# Reading a nanobody interface with a DUF739 family protein

The target, a DUF739 family protein: MSFDYSKLLGRIIEKYGSQQEFAKAMSLSEKILSEKLNSKAYWKQKDIDKAVELLDIDREKIGIYFFNKKVQKV

The starting nanobody, numbered sequentially rather than by an antibody scheme: QVQLQESGGGLVQAGGSLRLSCTASGRTLKGYHMGWFRQAPGKEREFVATVSASGGKLDYADSVKGRFTISRDNAKNTVYLQMNSLKPEDTAVYYCAAYNIGPLDPGRGQTYWGQGTQVTVSS

Predicted starting complex, target first:
């Protein structure tokens, strides 16, 4: 199961200007953040909680940022 | 190295339309998500619209959905924002951004910003 993080990436760029700045705020390496955004590593509950706080995401909108399943057409 | 230049901003009356363009030089936009963001005086930067690297996925802020349309033309290395039914609250500097998720190049710049173009909507 993989998720589409394009909207999350857009929010990261909106609030932090780059993945690099957001990785610093998350205390993650750029590699680890990139792996999470590419569905090569999991988002732990604590990582989501920290990201939501840092990105000022309303609780009701967590689903659209972190749980947006990729559409499998055909 | 990607250099982005926005154009098409200006003054328009409420209810009017503008079309913004963002042209890249230095590298092709192929492989990049493209987005429009805006910032009004005294406010934080706000997401407006994005189009995926493939061109198949579009996303809009709720405040502009139904009024704005993003598109891209990779052959011209350009992304557009068609803005219809403009409101005074759309007044801002509009920035184009190119960004991607690069899994294994932590020193490479993955986000590029334009200098911005002013849009002013009079009531």
């Amino acid at each position: 199961m993989s998720f589409d993080y394009s909207k999350l990436l857009g929010r990261i760029i909106e609030k932090y200007g780059s993945q690099q700045e957001f990785a610093k705020a998350m205390s993650l390496s750029e590699k680890i953040l990139s792996e999470k955004l590419n569905s090569k590593a999991y988002w732990k509950q604590k990582d989501i909680d920290k990201a939501v706080e840092l990105l000022d995401i309303d609780r009701e909108k967590i689903g659209i940022y972190f749980f947006n399943k990729k559409v499998q057409k055909v | 190295q990607v250099q982005l230049q926005e154009s098409g901003g200006g003054l328009v009356q409420a209810g009017g339309s503008l079309r913004l363009s963002c042209t890249a030089s230095g590298r092709t936009l192929k492989g990049y998500h493209m987005g429009w963001f805006r910032q009004a005086p005294g406010k934080e930067r706000e997401f407006v619209a994005t189009v995926s690297a493939s061109g198949g996925k579009l996303d809009y802020a709720d405040s502009v959905k139904g009024r704005f349309t993003i598109s891209r033309d990779n052959a011209k290395n350009t992304v557009y924002l068609q803005m219809n039914s403009l409101k005074p609250e759309d007044t801002a500097v509009y920035y184009c951004a190119a960004y991607n998720i690069g899994p294994l190049d932590p020193g490479r710049g993955q986000t590029y910003w334009g200098q911005g173009t002013q849009v002013t909507v009079s009531s």

Every structure and binding effect here is computed, not measured.

## Step 1

Would ordering Ile101Ser/Pro106Lys/Thr111Met give you a better binder than the starting design, your first baseline? No, a worse one is predicted.

In CDR3, Ile101 rests against target Leu9, Leu37 and Asn38. The smaller serine gains hydrogen bonds but leaves Leu9. Met111 keeps threonine's contacts, and position 106 stays unengaged. Elsewhere, framework Glu44 and Arg45 release target Lys15 and Glu14, and CDR2's Lys57 trades target Asp4 for Asn68. These losses may outweigh the new bonds.

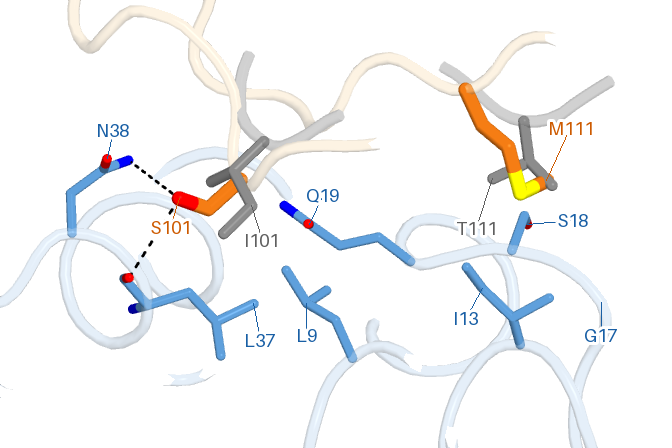
Ile101Ser and Thr111Met near target Leu9, Ile13, Leu37 and Asn38, with old side chains gray, new ones orange and target residues blue. Dashes in these pictures mark polar contacts in a single prediction; the text follows the consensus of the predictions, so the two can differ.

## Step 2

If the Gly102Asn/Pro103Trp/Thr111Ile variant were made, would it lose grip on the target? Yes, its predicted grip loosens greatly.

In the baseline, Gly102 hydrogen-bonds through its backbone to target Ser34, Pro103 grazes that serine, and Thr111 lies against target Ile13 and Ser18. The variant has no reliable placement, so its contacts are unknown. Added bulk may crowd the loop against the helix carrying Ser34.

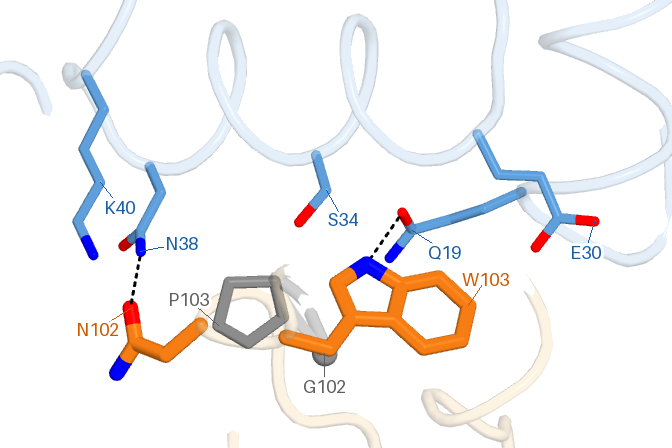
Pro103Trp and Gly102Asn near target Ser34, Asn38 and Lys40.

## Step 3

What's the likely effect of Asn100Ile/Ile101Tyr/Gly102Lys/Pro103Val? A loss in binding is predicted.

This rewrites the CDR3 stretch that covers target Leu9 and makes backbone hydrogen bonds to target Gln19 and Ser34. Again the complex cannot be modelled with confidence. Tyrosine and lysine may need more room than is available, but no single substitution can be blamed.

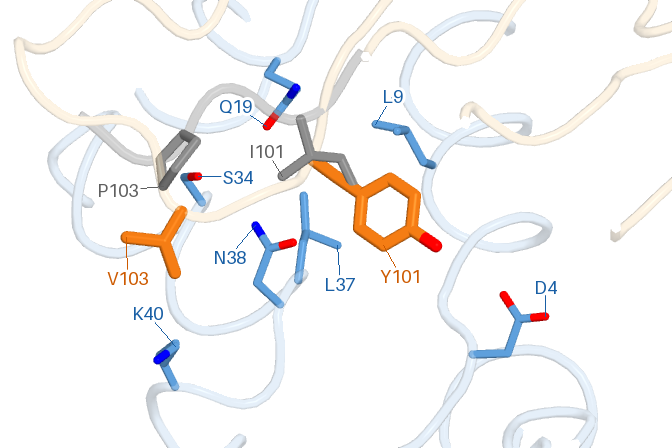
Ile101Tyr and Pro103Val near target Leu9, Ser34, Leu37 and Asn38.

## Step 4

Which better describes the Ile101Asp/Pro103Ser/Pro106Gly/Gln110Glu variant: a stronger binder than the baseline, or a weaker one? A stronger one, by prediction, and it becomes the baseline.

Asp101 gives up isoleucine's packing for a backbone hydrogen bond to target Ser34. Ser103 only brushes target Ser34 and Asn38, Gly106 makes no lasting contact, and Glu110 loses a faint touch on target Gln19. These contacts hardly explain the gain. Replacing the rigid prolines may let CDR3 settle more comfortably.

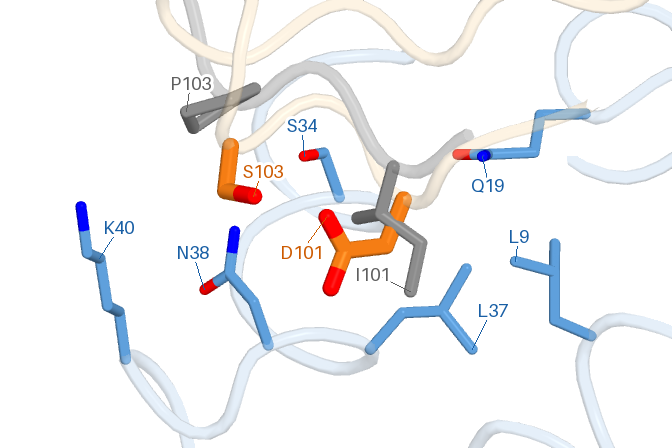
Ile101Asp and Pro103Ser near target Leu9, Ser34, Leu37 and Asn38.

## Step 5

Would Asp59Ser/Asn100Lys/Ser103Gly be considered an affinity-maturing change? No, it sharply erodes predicted affinity.

No dependable binding geometry emerges. Serine cannot reproduce the salt bridge from CDR2's Asp59 to target Lys7, and a long, charged lysine replaces Asn100, whose backbone bonds to target Gln19. Either could matter, as could the flexibility of another glycine in CDR3.

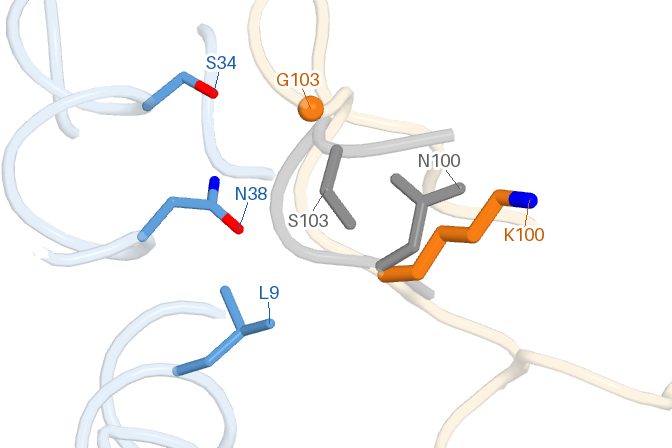
Asn100Lys and Ser103Gly near target Leu9, Ser34 and Asn38.

## Step 6

What's the verdict on Tyr99Phe/Asp101Thr/Gly109Ala? Favourable: predicted binding improves, and all three substitutions join the baseline.

Where aspartate offered only a backbone bond, Thr101 packs against target Leu9 and Leu37 and hydrogen-bonds to Ser34 and Asn38. Its methyl and hydroxyl groups plausibly suit this partly greasy, partly polar surface. Phe99 stays on target Leu9 and Ile13 while leaving Gly10, Ala109 settles against target Gln19, and CDR1's His33 reaches target Leu9. The nanobody's Asn100 loses its bond to Gln19, and Thr111 leaves Ile13.

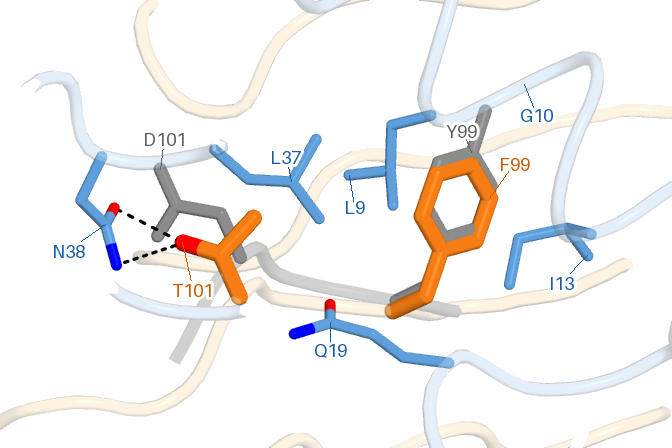
Asp101Thr and Tyr99Phe near target Leu9, Ile13, Leu37 and Asn38.

## Step 7

Would ordering Ser54Gly/Asp59Asn/Asp105Thr give you a better binder than you have now? Yes, a better one is predicted, so these substitutions carry forward.

Asn59 surrenders the salt bridge to target Lys7 but still leans on that residue, and adds a hydrogen bond to target Ser6. Positions 54 and 105 have no stable contact before or after. Meanwhile, Thr101 leaves target Leu37 and gains a backbone bond to Gln19. The benefit could come from these new bonds or indirectly from loop shape.

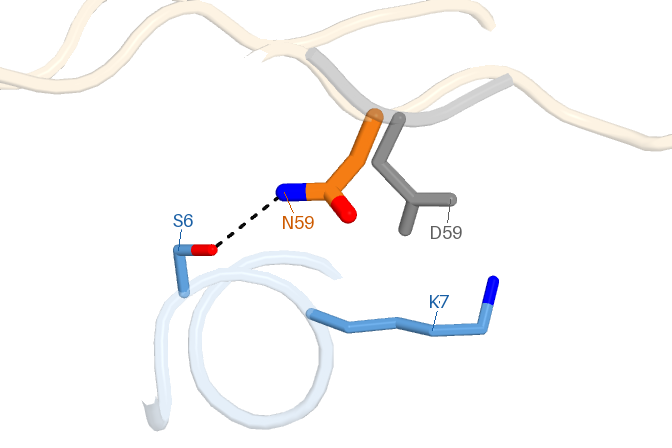
Asp59Asn near target Ser6 and Lys7.

## Step 8

If the Asn59Asp/Phe99Val/Thr111Ser variant were made, would it lose grip on the target? Yes, its modelled grip becomes far looser.

Asp59 swaps the bond to target Ser6 for the earlier Lys7 salt bridge. Val99 still touches target Leu9 and Ile13, and Ser111 still touches target Ser18, so contact partners alone do not explain the drop. Valine may cover the hydrophobic patch much less fully than a phenyl ring.

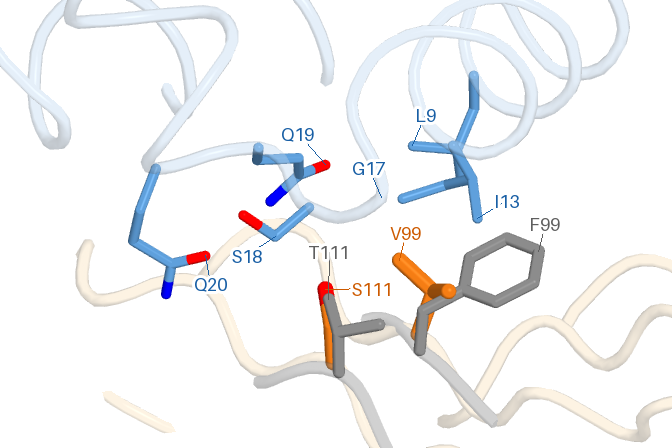
Thr111Ser and Phe99Val near target Leu9, Ile13 and Ser18.

## Step 9

What's the likely effect of His33Phe/Phe99Glu/Ser103Thr? A large loss in binding is expected.

The baseline's His33 and Phe99 both lie on target Leu9, with Phe99 also covering Ile13, while Ser103 is peripheral. The variant's position on the target is too uncertain to read. Glutamate is the natural suspect, since burying a charge against hydrocarbon side chains costs hydration without supplying a partner.

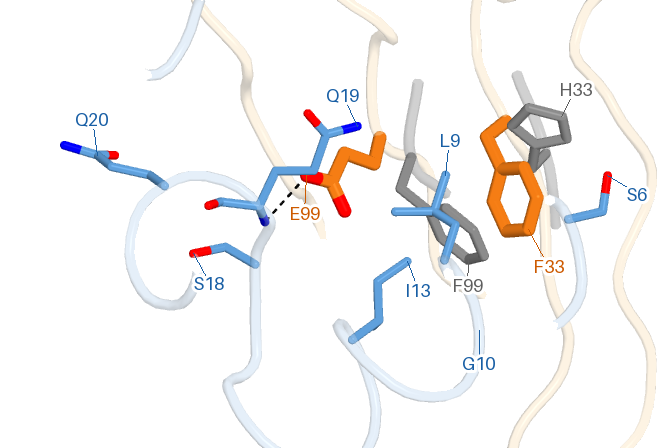
Phe99Glu and His33Phe near target Ser6, Leu9 and Ile13.

## Step 10

Which better describes the Asn59Ser/Gly102His/Gly107Asp variant: stronger than the baseline, or weaker? Much weaker, according to the prediction.

The shorter Ser59 loses the bond to target Ser6 and scarcely reaches Lys7. His102 skims target Ser34 as glycine did, while Asp107 loses glycine's light contact with target Glu30, Lys31 and Ser34. Thr101's backbone bond to target Gln19 also disappears, suggesting that replacing the glycines disturbs CDR3.

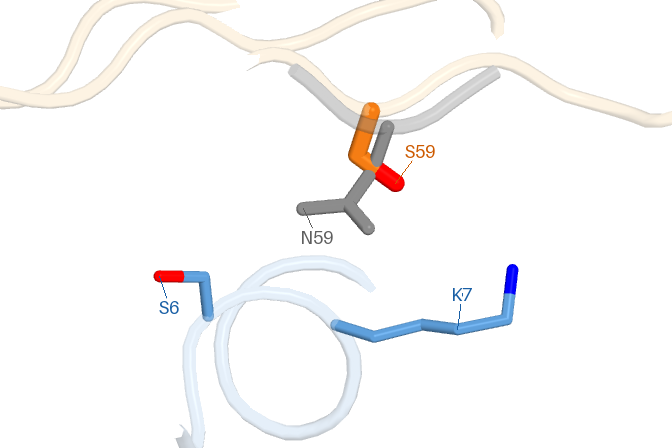
Asn59Ser near target Ser6 and Lys7.

## Step 11

Would Thr28Ser/Met34Arg/Lys57Ser/Leu58Thr be considered an affinity-maturing change? No, predicted affinity stays about flat, and the baseline stands.

Nanobody positions 28 and 34 in CDR1, and 58 in CDR2, have no persistent contact with the target before or after. Ser57 hydrogen-bonds to target Asp4, where lysine had packed. This looks like an even exchange at a tolerant edge of the interface.

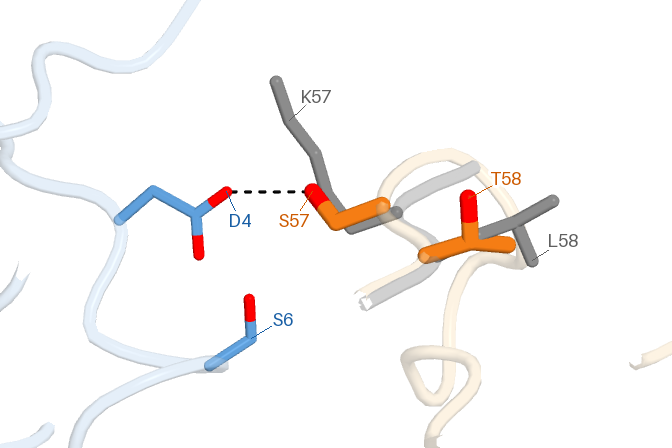
Lys57Ser and Leu58Thr near target Asp4 and Ser6.

## Step 12

What's the verdict on Asn100Val/Gly102Gln/Gly107Leu? Strongly unfavourable: predicted binding is much weaker.

Val100, like asparagine, only grazes target Gln19. Gln102 makes faint contact with target Asn38 and Lys40 instead of Ser34, and Leu107 loses touch with the target. Thr101 regains target Leu37 but loses its backbone bond to Asn38. As in step 10, both glycines are replaced, so the loop may need the small size or backbone freedom of at least one.

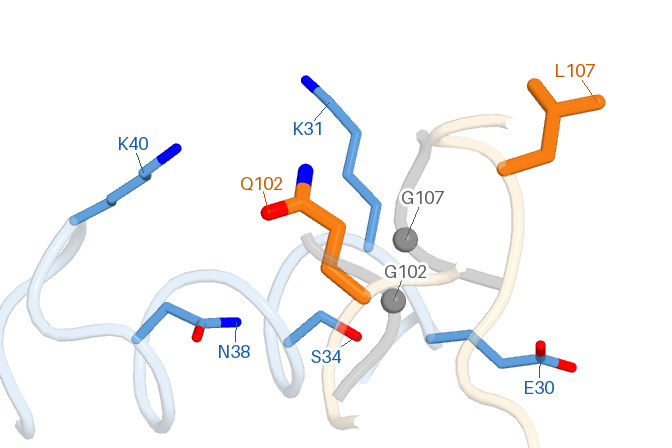
Gly102Gln and Gly107Leu near target Glu30, Lys31, Ser34, Asn38 and Lys40.

## Step 13

Would ordering Phe99Leu/Thr101Ser/Gly102Ser give you a better binder than the baseline? No, a far worse one is predicted.

Leu99 keeps target Leu9 but misses Ile13. Ser101 loses threonine's packing and hydrogen bonds, retaining only a trace of contact with target Asn38, and Ser102 no longer meets target Ser34. Framework Phe37, Glu44 and Arg45 also lose their hold on target Glu14 and Lys15. Smaller side chains at 99 and 101 may let the whole nanobody shift.

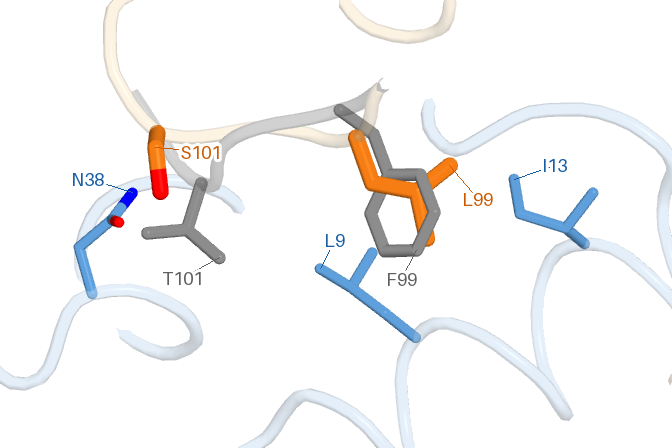
Thr101Ser and Phe99Leu near target Leu9, Ile13 and Asn38, with the old binder laid onto the new pose.

## Step 14

If the Ser103Ala/Gly106Asn/Ala109Asn variant were made, would it lose grip on the target? Yes, its grip is expected to loosen.

Asn109 keeps alanine's contact with target Gln19 and adds hydrogen bonding to Gln20. Positions 103 and 106 remain marginal, and the backbone bond to Gln19 passes from the nanobody's Thr101 to Asn100. The contacts leave the loss unexplained, a reminder that exposed hydrogen bonds compete with water and need not add stability.

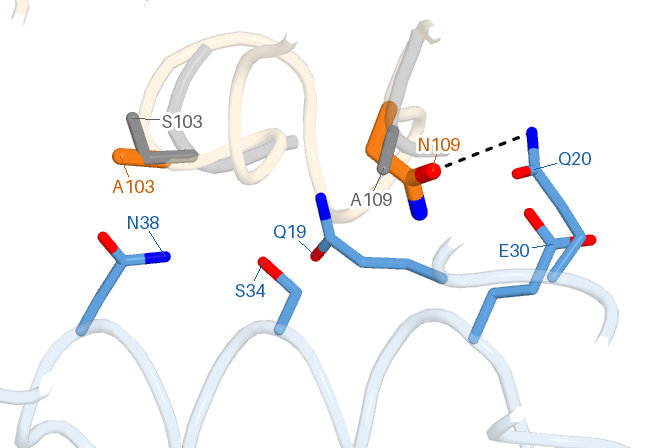
Ala109Asn and Ser103Ala near target Gln19, Gln20, Ser34 and Asn38.

## Step 15

What's the likely effect of Phe99Met/Ser103Thr/Gly106Tyr? A loss in binding is predicted.

Met99 reaches target Leu9 and Ile13 as phenylalanine does, Thr103 just brushes target Asn38, and Tyr106 loses glycine's slight contact with target Lys31. Framework Glu44 and Arg45 again release target Lys15 and Glu14, and Thr101 loses its bond to target Gln19. A flexible methionine may seat the nanobody less firmly than a ring, though the other substitutions could contribute.

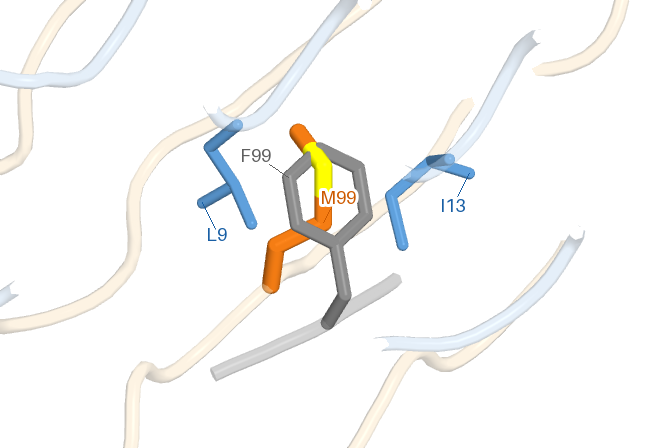
Phe99Met near target Leu9 and Ile13.

## Step 16

Which better describes the Asn59Asp/Phe99Thr/Thr101His/Ser103Lys variant: stronger than the baseline, or weaker? Far weaker, by prediction.

There is no trustworthy arrangement of the complex to inspect. Threonine at 99 offers less hydrophobic surface to target Leu9 and Ile13, while histidine may be too bulky for Thr101's place between target Leu9 and Asn38. Lys103 could also be repelled by target Lys40.

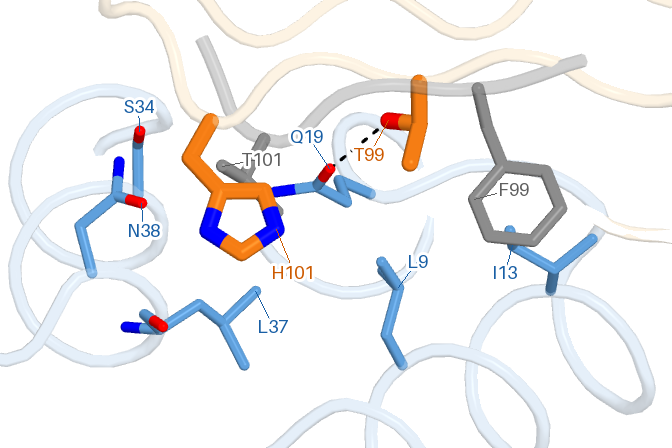
Thr101His and Phe99Thr near target Leu9, Ile13, Ser34 and Asn38.

## Step 17

Would Lys57Phe/Asn59Asp/Phe99Trp/Thr101Ile be considered an affinity-maturing change? No, it erodes computed affinity.

Phe57 lies on target Ser6 and Lys7 instead of Asp4, and Asp59 bridges to Lys7. Trp99 still covers target Leu9 and Ile13, but His33 loses Leu9, perhaps displaced by the larger ring. Ile101 packs against target Leu9 and Leu37 without any of threonine's hydrogen bonds. New backbone bonds from the nanobody's Asn100 and Gly102, and contact between its Leu104 and target Lys40, apparently do not compensate.

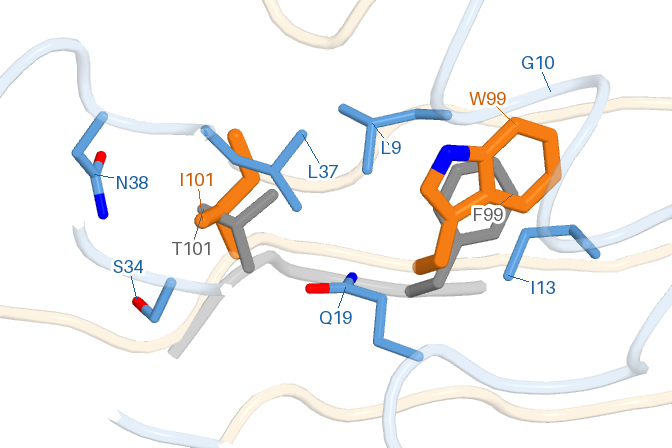
Thr101Ile and Phe99Trp near target Leu9, Ile13, Leu37 and Asn38.

## Step 18

What's the verdict on Leu58Thr/Asn59Asp/Ser103Asp? Neutral: predicted binding is about the same, and the baseline stays.

Asp103 turns serine's glancing contact into packing on target Asn38 and a salt bridge to Lys40. Asp59 exchanges the bond to target Ser6 for a bridge to Lys7, and position 58 remains unengaged. Surface charge pairs may barely repay the cost of shedding water. Asp59's tolerance here suggests that other substitutions drove the losses in steps 8, 16 and 17.

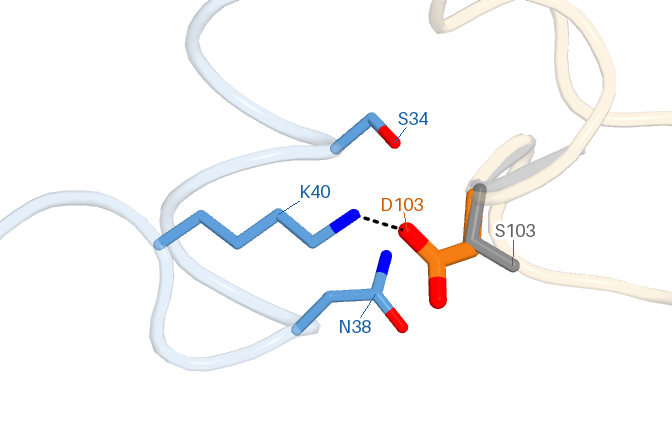
Ser103Asp near target Ser34, Asn38 and Lys40.

## What this target wants

The best design combines steps 4, 6 and 7. It has a confidently modelled interface and is predicted to bind far better than the start.

Its sequence: QVQLQESGGGLVQAGGSLRLSCTASGRTLKGYHMGWFRQAPGKEREFVATVSAGGGKLNYADSVKGRFTISRDNAKNTVYLQMNSLKPEDTAVYYCAAFNTGSLTGGRAETYWGQGTQVTVSS

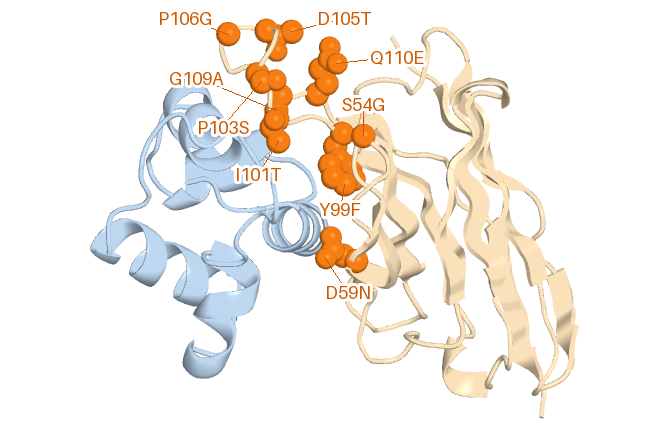
The final complex, with the target pale blue, the binder pale orange and side chains that differ from the start as orange spheres.

The predictions favour a compact aromatic ring at nanobody position 99, as phenylalanine provides on target Leu9 and Ile13, with His33 also on Leu9. At 101 they favour threonine, which touches target Leu9 while hydrogen-bonding to Gln19, Ser34 and Asn38. Small Ala109 and Thr111 rest on target Gln19 and Ser18, and either asparagine or aspartate at 59 suits target Lys7.

The framework, never substituted, carries much of the remaining interface. Phe37, Phe47 and Trp113 pack around target Ile13, Glu14 and Gly17, while Glu44 pairs with target Lys15 and Arg45 bonds to the backbone of target Glu14.

Because substitutions came in groups, the cautions are inferences. The predictions disfavour non-aromatic or oversized residues at 99, serine or rings at 101, serine at 59, replacing Gly102 or Gly107, and CDR3 changes that unseat the framework contacts.